# Nanobody design against a bacterial OsmC family protein

The site on this bacterial OsmC family protein posed a problem of mixed chemistry. Much of it lay on strands, where charged and polar side chains alternated with a few hydrophobic ones. A binder had to cover the hydrophobic surface while replacing the hydrogen bonds to water that the polar groups would lose. All structures and binding effects here, however plausible, were computed and not measured.

Target sequence: MRTESEHLQSGNKIITDAPIDNEGKGEGFSPTDLVATSLANCMLTIMGIVARRHKVNIDGTRADVEKIMGTEPRRITEIQIEFYFPGNYDSKTKTILEKAALNCPVAKSLAESLQQSIGFNFSDQV

Starting binder, a 122-residue nanobody (VHH): QVQLAESGGGLVQAGGSLRLSCAASGRTSSIVMMGWFRQAPGKERDFVAGIIWRAGDTYYADSVKGRFTITRDNYKNTLYLQMDSLKPEDTAVYYCKGRNRIPGSGKHYDVWGQGTLVTVSS

Backbone model:
């Protein structure tokens, strides 16, 4: 099953496909992949805004995102995100970034029963 | 849990090369980052190189940039350190470190190997 959505103002499109384990081809983002990715993207966006205000550079930060699916009902039970920052920052800056991410609008909008397991990895923690 | 075992240390002449290996076993799906550290006699353990396990992005200490290369084989769950243009000051015990996810949380735990000795003679 494939769907298409258009952002009318920009004309940008998002294509989805069902995952293989739910009658899809597995050839792109599923709707639940979009939910998990949206959480990571929201956190990155908020951290970027906060970093800019504090004159800190976090360009090149990466995120690994994994959803965990449950049954009865079929739902996302956990989203796991690992952020990898390219730099080393003082402890105050790390706290500011982490707090900003964990309080982003998407994080606050997801169901309380959905576990958000969010890891932050800075270069000095390798 | 994850266990790490280093190998490949030894004696080498200055200017020579050596390749270290670190085999990971156990719950290896929890690995998020791995790296190499070294400790010379009487000194603190220093960072050498690190890698994001899935993405492959690498980090190096300034003292080894251009001479050392960190790589991994996700299929074999093995971390490597290729050391070229070795100097006597590279003499140390080299440790493999893994940073691992604690299930159901955003928290991590670290695992260390036992170390492998590298001696660079002048």
């Amino acid at each position: 099953m494939r769907t298409e959505s258009e952002h009318l103002q920009s004309g940008n499109k998002i294509i989805t496909d069902a995952p293989i384990d739910n009658e899809g081809k597995g050839e792109g983002f599923s709707p639940t992949d979009l939910v998990a990715t949206s959480l990571a993207n929201c956190m990155l966006t908020i951290m970027g805004i906060v970093a800019r205000r504090h004159k800190v550079n976090i360009d090149g930060t990466r995120a690994d995102v994994e959803k965990i699916m449950g049954t009865e009902p079929r739902r996302i039970t956990e989203i796991q995100i690992e952020f990898y920052f390219p730099g080393n920052y003082d402890s105050k800056t790390k706290t500011i970034l982490e707090k900003a991410a964990l309080n982003c609008p998407v994080a606050k909008s997801l169901a309380e029963s959905l576990q958000q397991s969010i890891g932050f990895n800075f270069s000095d923690q390798v | 849990q994850v266990q790490l075992a280093e190998s490949g240390g030894g004696l080498v002449q200055a200017g020579g090369s050596l390749r270290l290996s670190c085999a990971a076993s156990g719950r290896t799906s929890s690995i998020v980052m791995m790296g190499w550290f070294r400790q010379a006699p009487g000194k603190e353990r220093d960072f050498v190189a690190g890698i994001i396990w899935r993405a492959g992005d690498t980090y190096y200490a300034d003292s080894v940039k251009g001479r050392f290369t960190i790589t991994r084989d996700n299929y074999k769950n093995t971390l490597y350190l290729q050391m070229d243009s070795l100097k006597p000051e590279d003499t140390a015990v080299y440790y493999c470190k893994g940073r691992n996810r604690i299930p159901g949380s955003g928290k991590h735990y670290d695992v260390w190997g036992q170390g492998t000795l590298v001696t660079v003679s002048s």

Residues are numbered sequentially along each chain, not by an antibody scheme. All replacements were in the binder, each made on the running best, which was initially the starting design.

Candidate 1. In terms of binding the target, I52V with A55G presumably made the binder superior to the running best. Both positions lay in CDR2. Val52 rested against the target's Tyr84 as isoleucine had, while position 55 went from grazing the target's Arg62 to grazing its Asp64. Binder Tyr59 also gained contact with target Val126. The smaller residues may have let the loop settle more closely, though neither could be credited alone. Both were carried forward.

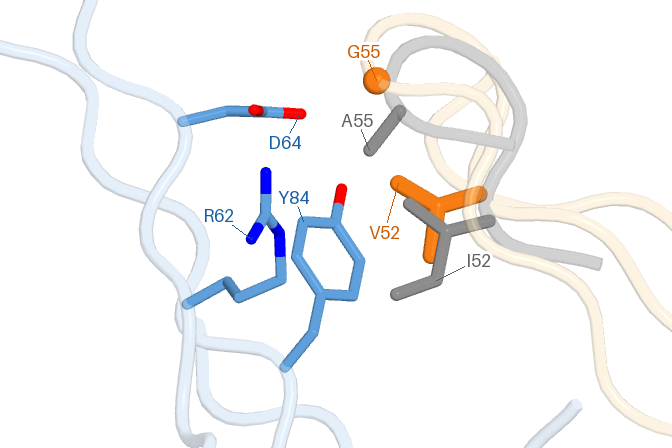
I52V and A55G near target Arg62, Asp64 and Tyr84, with old side chains in gray, new ones in orange and target residues in blue. Only one of the repeated predictions is pictured each time, with dashes for its possible hydrogen bonds; the description keeps to bonds found in a majority of the models.

Candidate 2. Under H108D, the predicted affinity dropped steeply. His108, in CDR3, had hydrogen-bonded to the target's Glu82 and lain against both that residue and Gly119. With aspartate, no reliable bound arrangement emerged. A likely reason was that a hydrogen-bond donor had given way to a negative charge facing another carboxylate. The histidine stayed.

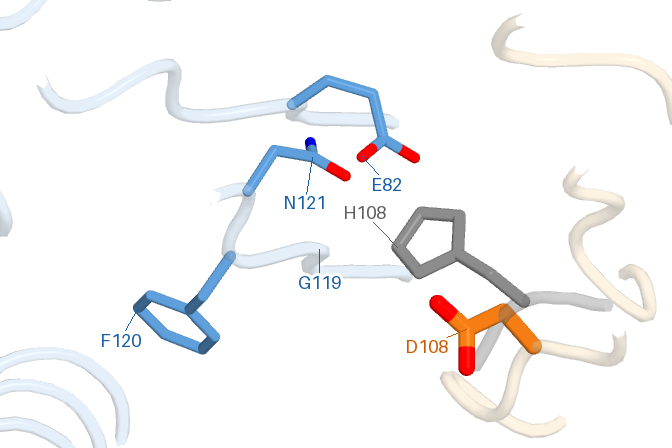
H108D with target Glu82, Gly119, Phe120 and Asn121.

Candidate 3. By the model's reckoning, the G50A and S105R variant was a much weaker binder than the running best. In CDR2, Ala50 pressed on the target's Val126, which glycine had only brushed. In CDR3, Arg105 made no more than the marginal contact with target Ser117 that serine had. Binder Tyr59 lost Val126, and binder Arg99 lost its hydrogen bond to the backbone of target Phe120. The added methyl may have crowded Val126, but the arginine could also have been responsible. Neither was kept.

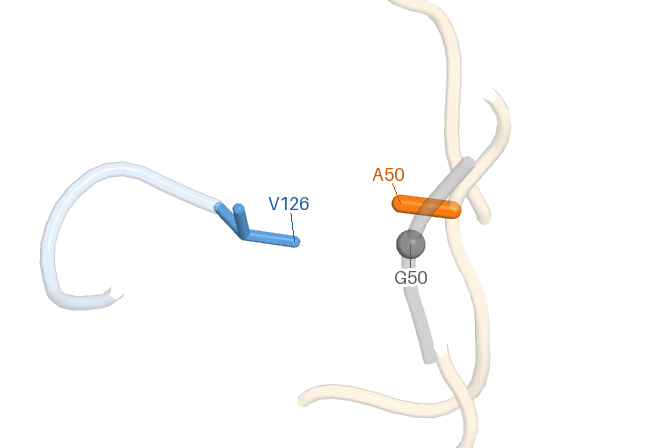
G50A beside target Val126.

Candidate 4. D57W with R99Y presumably left the binder inferior to the running best. In CDR2, Trp57 lay against the target's Arg62 and Tyr84 but gave up aspartate's salt bridge to Arg62. In CDR3, Arg99 had hydrogen-bonded to target Asn121 and the Phe120 backbone while resting on Gln125; tyrosine reached only Asn121. Binder Arg54 gained a salt bridge to target Asp64, but binder Val32, Met33 and Lys97 each lost a contact. The added aromatic surface apparently did not repay these losses, and the pair was dropped.

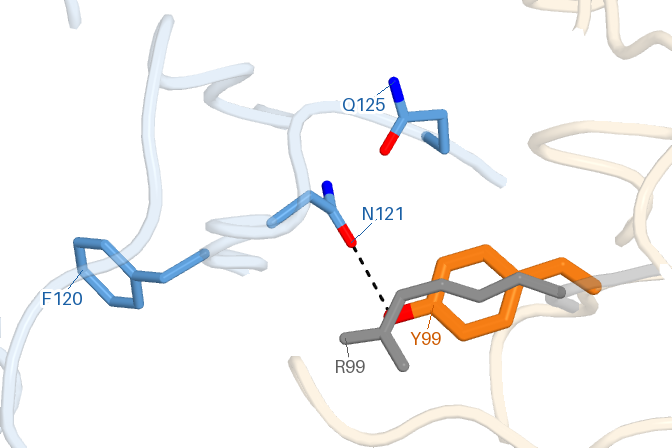
R99Y with target Phe120, Asn121 and Gln125.

Candidate 5. With Y59F and K97L, the computed affinity moved downward. Tyr59 in CDR2 and Lys97 in CDR3 had both touched the target's Val126, the lysine also hydrogen-bonding to its backbone. Neither new residue held a steady contact, and binder Arg99 lost its bond to the target's Phe120 backbone. Val126 ended the target chain, so its polar backbone plausibly needed a partner as much as its side chain needed cover. Both replacements removed a polar group, and neither was retained.

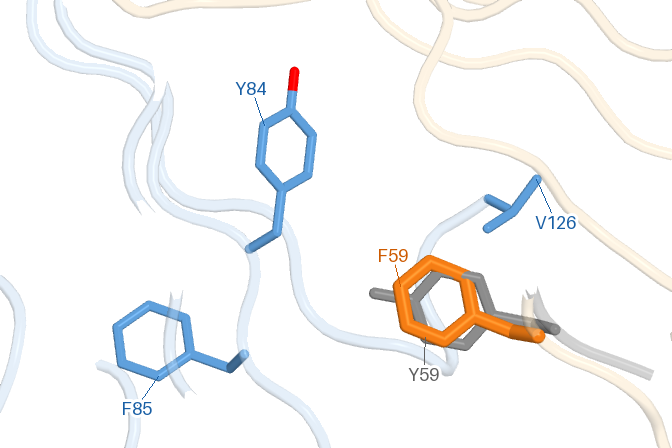
Y59F with target Tyr84, Phe85 and Val126.

Candidate 6. The model rated the V32L and G55T variant a weaker binder than the running best. In CDR1, Leu32 still lay on the target's Glu82 but lacked the backbone hydrogen bond that Val32 had made to target Tyr84. Thr55 lost glycine's faint touch on target Asp64. Binder Arg54 switched its salt bridge from target Glu66 to Asp64, while binder Asp57 and Tyr59 lost their packing on target Arg62 and Val126, respectively. The extra bulk at either position may have shifted the loops. Both were discarded.

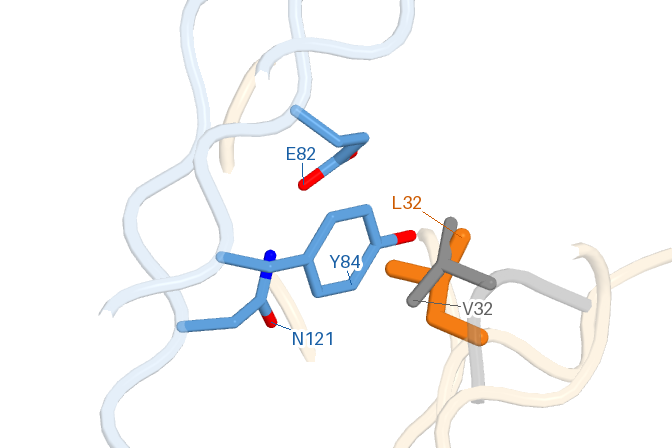
V32L with target Glu82, Tyr84 and Asn121.

Candidate 7. For binding, R99T presumably made the design far inferior to the running best. Threonine kept none of the arginine's contacts with target Phe120, Asn121 and Gln125. Binder His108 picked up a hydrogen bond to Asn121, but binder Val32 lost its bond to target Tyr84, and binder Tyr59 and Lys97 each lost an interaction with target Val126. The site seemed to need arginine's reach and multiple donors, which tyrosine had also failed to supply in full. Arg99 remained.

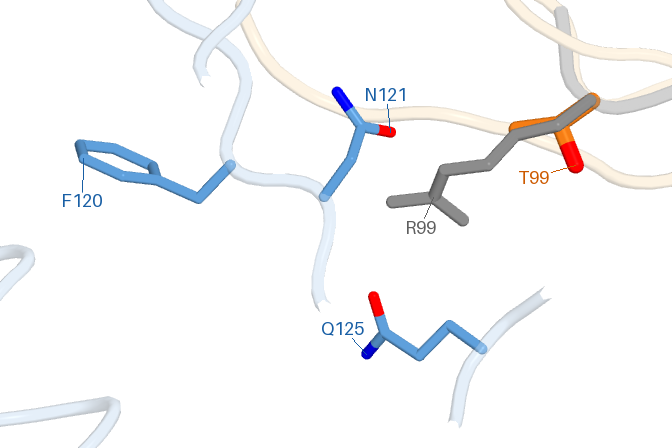
R99T with target Phe120, Asn121 and Gln125.

Candidate 8. Under D57G, the predicted affinity hardly moved. Glycine gave up both the salt bridge and the packing that Asp57 had made with the target's Arg62. This ion pair may have been worth little, as is common where water competes for both charges. That also pointed away from the lost bridge as the cause of the decline in candidate 4. The running best kept Asp57.

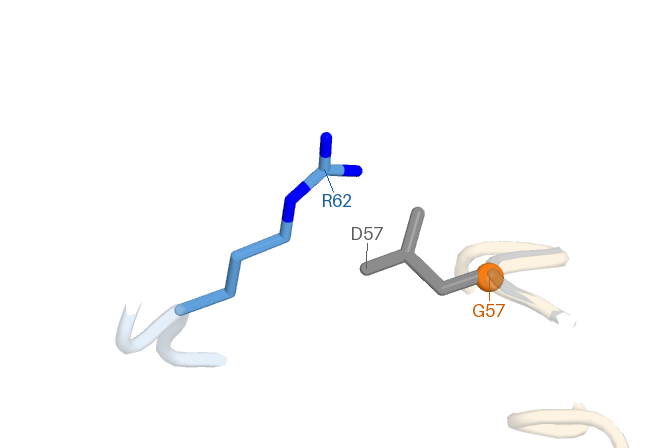
D57G beside target Arg62.

Candidate 9. By the model's reckoning, the G106T variant bound more weakly than the running best. Gly106 in CDR3 had skimmed the target strand from Ser117 to Gly119, whereas threonine settled against target Leu102 and Phe120. Binder Arg54 gained contact with target Glu66 and binder Arg99 a hydrogen bond to target Gln125, while binder Lys97 lost its packing on target Val126. These contacts did not explain the decline; a branched residue may have strained a loop shape open to glycine. Gly106 was kept.

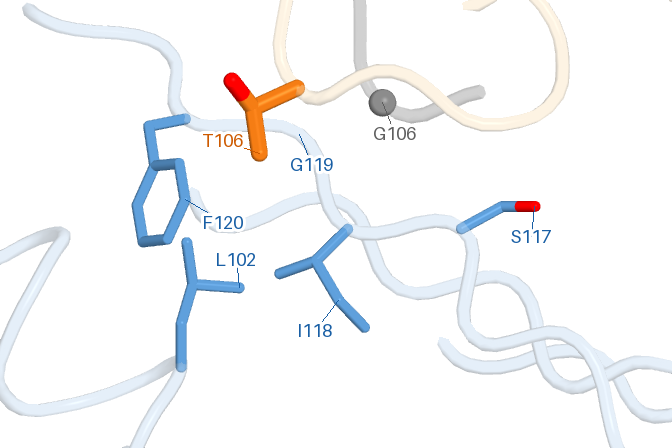
G106T with target Leu102, Ser117, Ile118, Gly119 and Phe120.

Candidate 10. P103R presumably left the binder on par with the running best. Neither proline nor arginine at this CDR3 position touched the target consistently, so the new charge appeared to have no partner. It was not adopted.

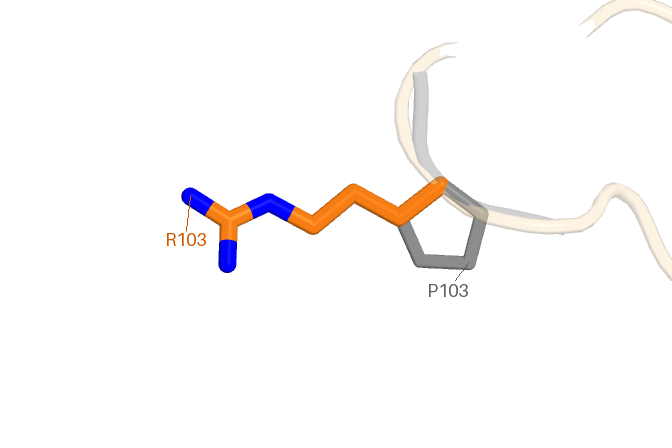
P103R, with no target residue close enough to be drawn.

Candidate 11. Under S30I and K107S, the modelled affinity stayed about the same. Position 30 in CDR1 and position 107 in CDR3 had no lasting target contact before or after. Binder Asp57 stopped packing on target Arg62, at little apparent cost, consistent with candidate 8. Neither replacement was carried forward.

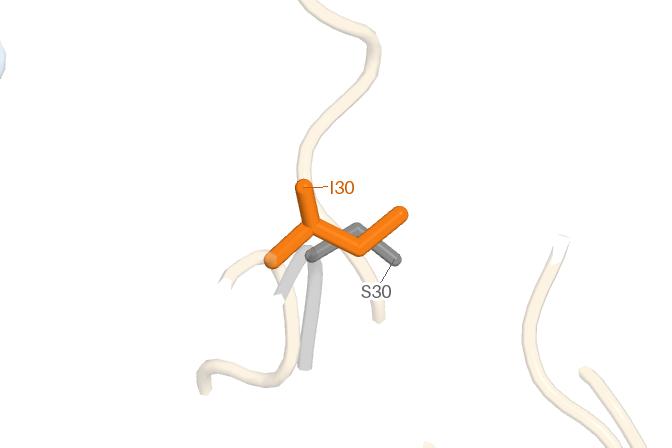
S30I, with no target residue near enough to be drawn.

Candidate 12. In the model, the Y59W variant was a stronger binder than the running best. Tyrosine had lain only on the target's Val126. Tryptophan kept that contact, extended over target Ser123 and hydrogen-bonded to its backbone. Binder Met33 gained contact with target Gln125, although binder Val32 lost its backbone bond to target Tyr84. The indole probably suited this spot by combining a broad face with an NH donor. Y59W joined the running best.

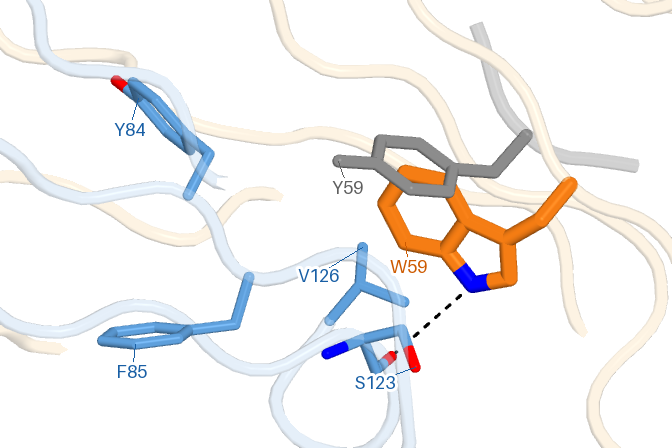
Y59W with target Tyr84, Phe85, Ser123 and Val126.

Candidate 13. In terms of binding, W59Y with G104N presumably made the design inferior to the running best. The return to tyrosine kept target Val126 but surrendered Ser123. In CDR3, Asn104 only grazed the target's Glu78, Gln115 and Ser117, as glycine had. Binder Val32 and Ser105 gained backbone hydrogen bonds and Arg101 touched target Gln80, while Val32 and Met33 lost packing contacts. Given candidate 12, losing the tryptophan was the likelier cause, and the asparagine's own effect was unresolved. Neither was kept.

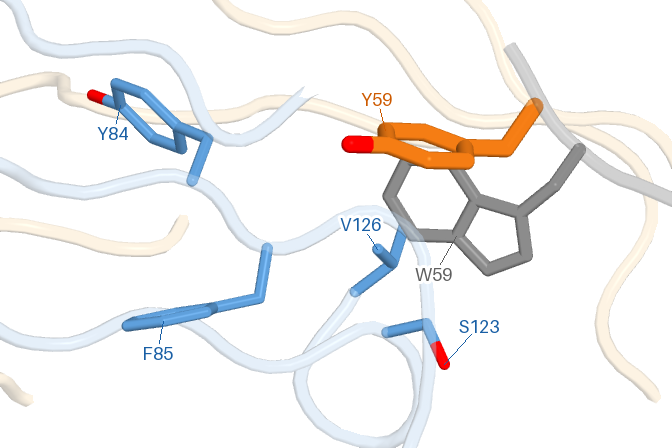
W59Y with target Tyr84, Phe85, Ser123 and Val126.

Candidate 14. Under G104H, the predicted affinity moved upward. Where glycine had been only loosely in touch, histidine hydrogen-bonded to the target's Glu78 and, through its backbone, to target Gln115. Asparagine, also a donor, had made neither bond, so the ring's reach and geometry probably mattered. G104H was carried forward.

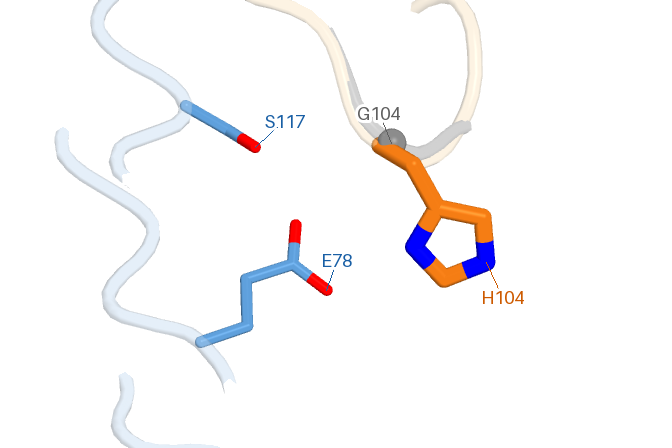
G104H with target Glu78 and Ser117.

Candidate 15. By the model's reckoning, the G50L variant was a far weaker binder than the running best. Leucine packed against the target's Val126, where glycine had made no steady contact. Binder Trp59 lost its packing on target Ser123 and Val126, and binder Met33 lost target Gln125; binder Asp57 regained packing on target Arg62. As with alanine earlier, a side chain here seemed to take space needed to seat the target's tail against position 59. Gly50 stayed.

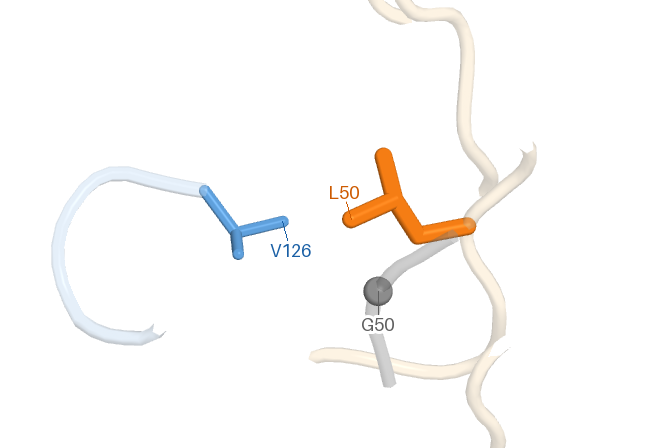
G50L beside target Val126.

Candidate 16. R54H with S105W presumably made the binder far inferior to the running best. In CDR2, His54 only brushed the target's Asp64, like the arginine before it. Trp105 lost serine's backbone hydrogen bond to target Ser117, and binder His104 formed one instead, suggesting that CDR3 had shifted along the strand. Both bulky residues tried at 105 accompanied large predicted losses, but neither was tested alone. The pair was dropped.

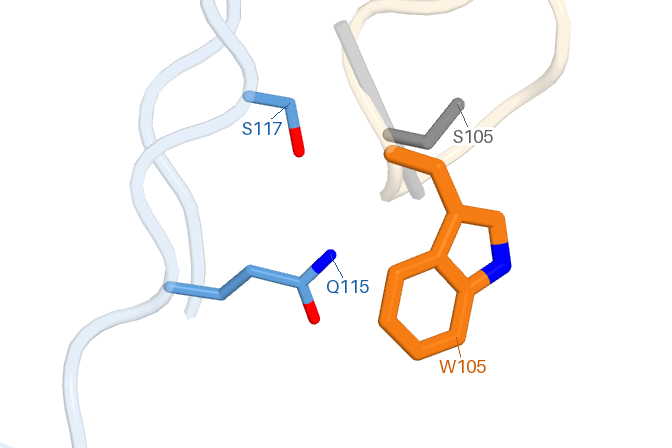
S105W with target Gln115 and Ser117.

The best design overall was candidate 14, carrying I52V, A55G, Y59W and G104H. It was predicted to bind far better than the starting design, with moderate confidence in the modelled interface.

Final sequence: QVQLAESGGGLVQAGGSLRLSCAASGRTSSIVMMGWFRQAPGKERDFVAGIVWRGGDTWYADSVKGRFTITRDNYKNTLYLQMDSLKPEDTAVYYCKGRNRIPHSGKHYDVWGQGTLVTVSS

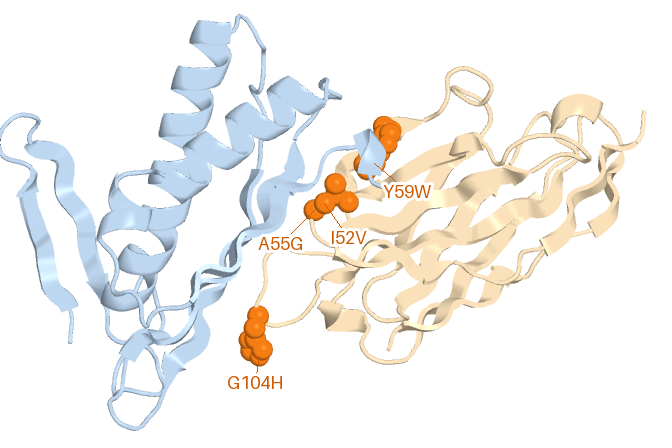
The whole final complex, with the target in pale blue, the binder in pale orange and the side chains that differ from the start as orange spheres.

The predictions favored a binder that enclosed the target's Val126 with Met33, framework Phe37 and Phe47, and Trp59, with hydrogen bonds from Trp59 and Lys97 to the backbone of the target's tail. Along the strands they favored well-placed donors: binder Arg99 for target Phe120, Asn121 and Gln125, His108 for target Glu82, and His104 for target Glu78. Compact valines at binder positions 32 and 52 covered target Tyr84, while changes at 30, 103 and 107, and removal of the salt bridge at 57, mattered little. The predictions argued against an acid at binder position 108, a short side chain at 99, filling the space left by Gly50, branching at 106 and, less certainly, bulk at 105.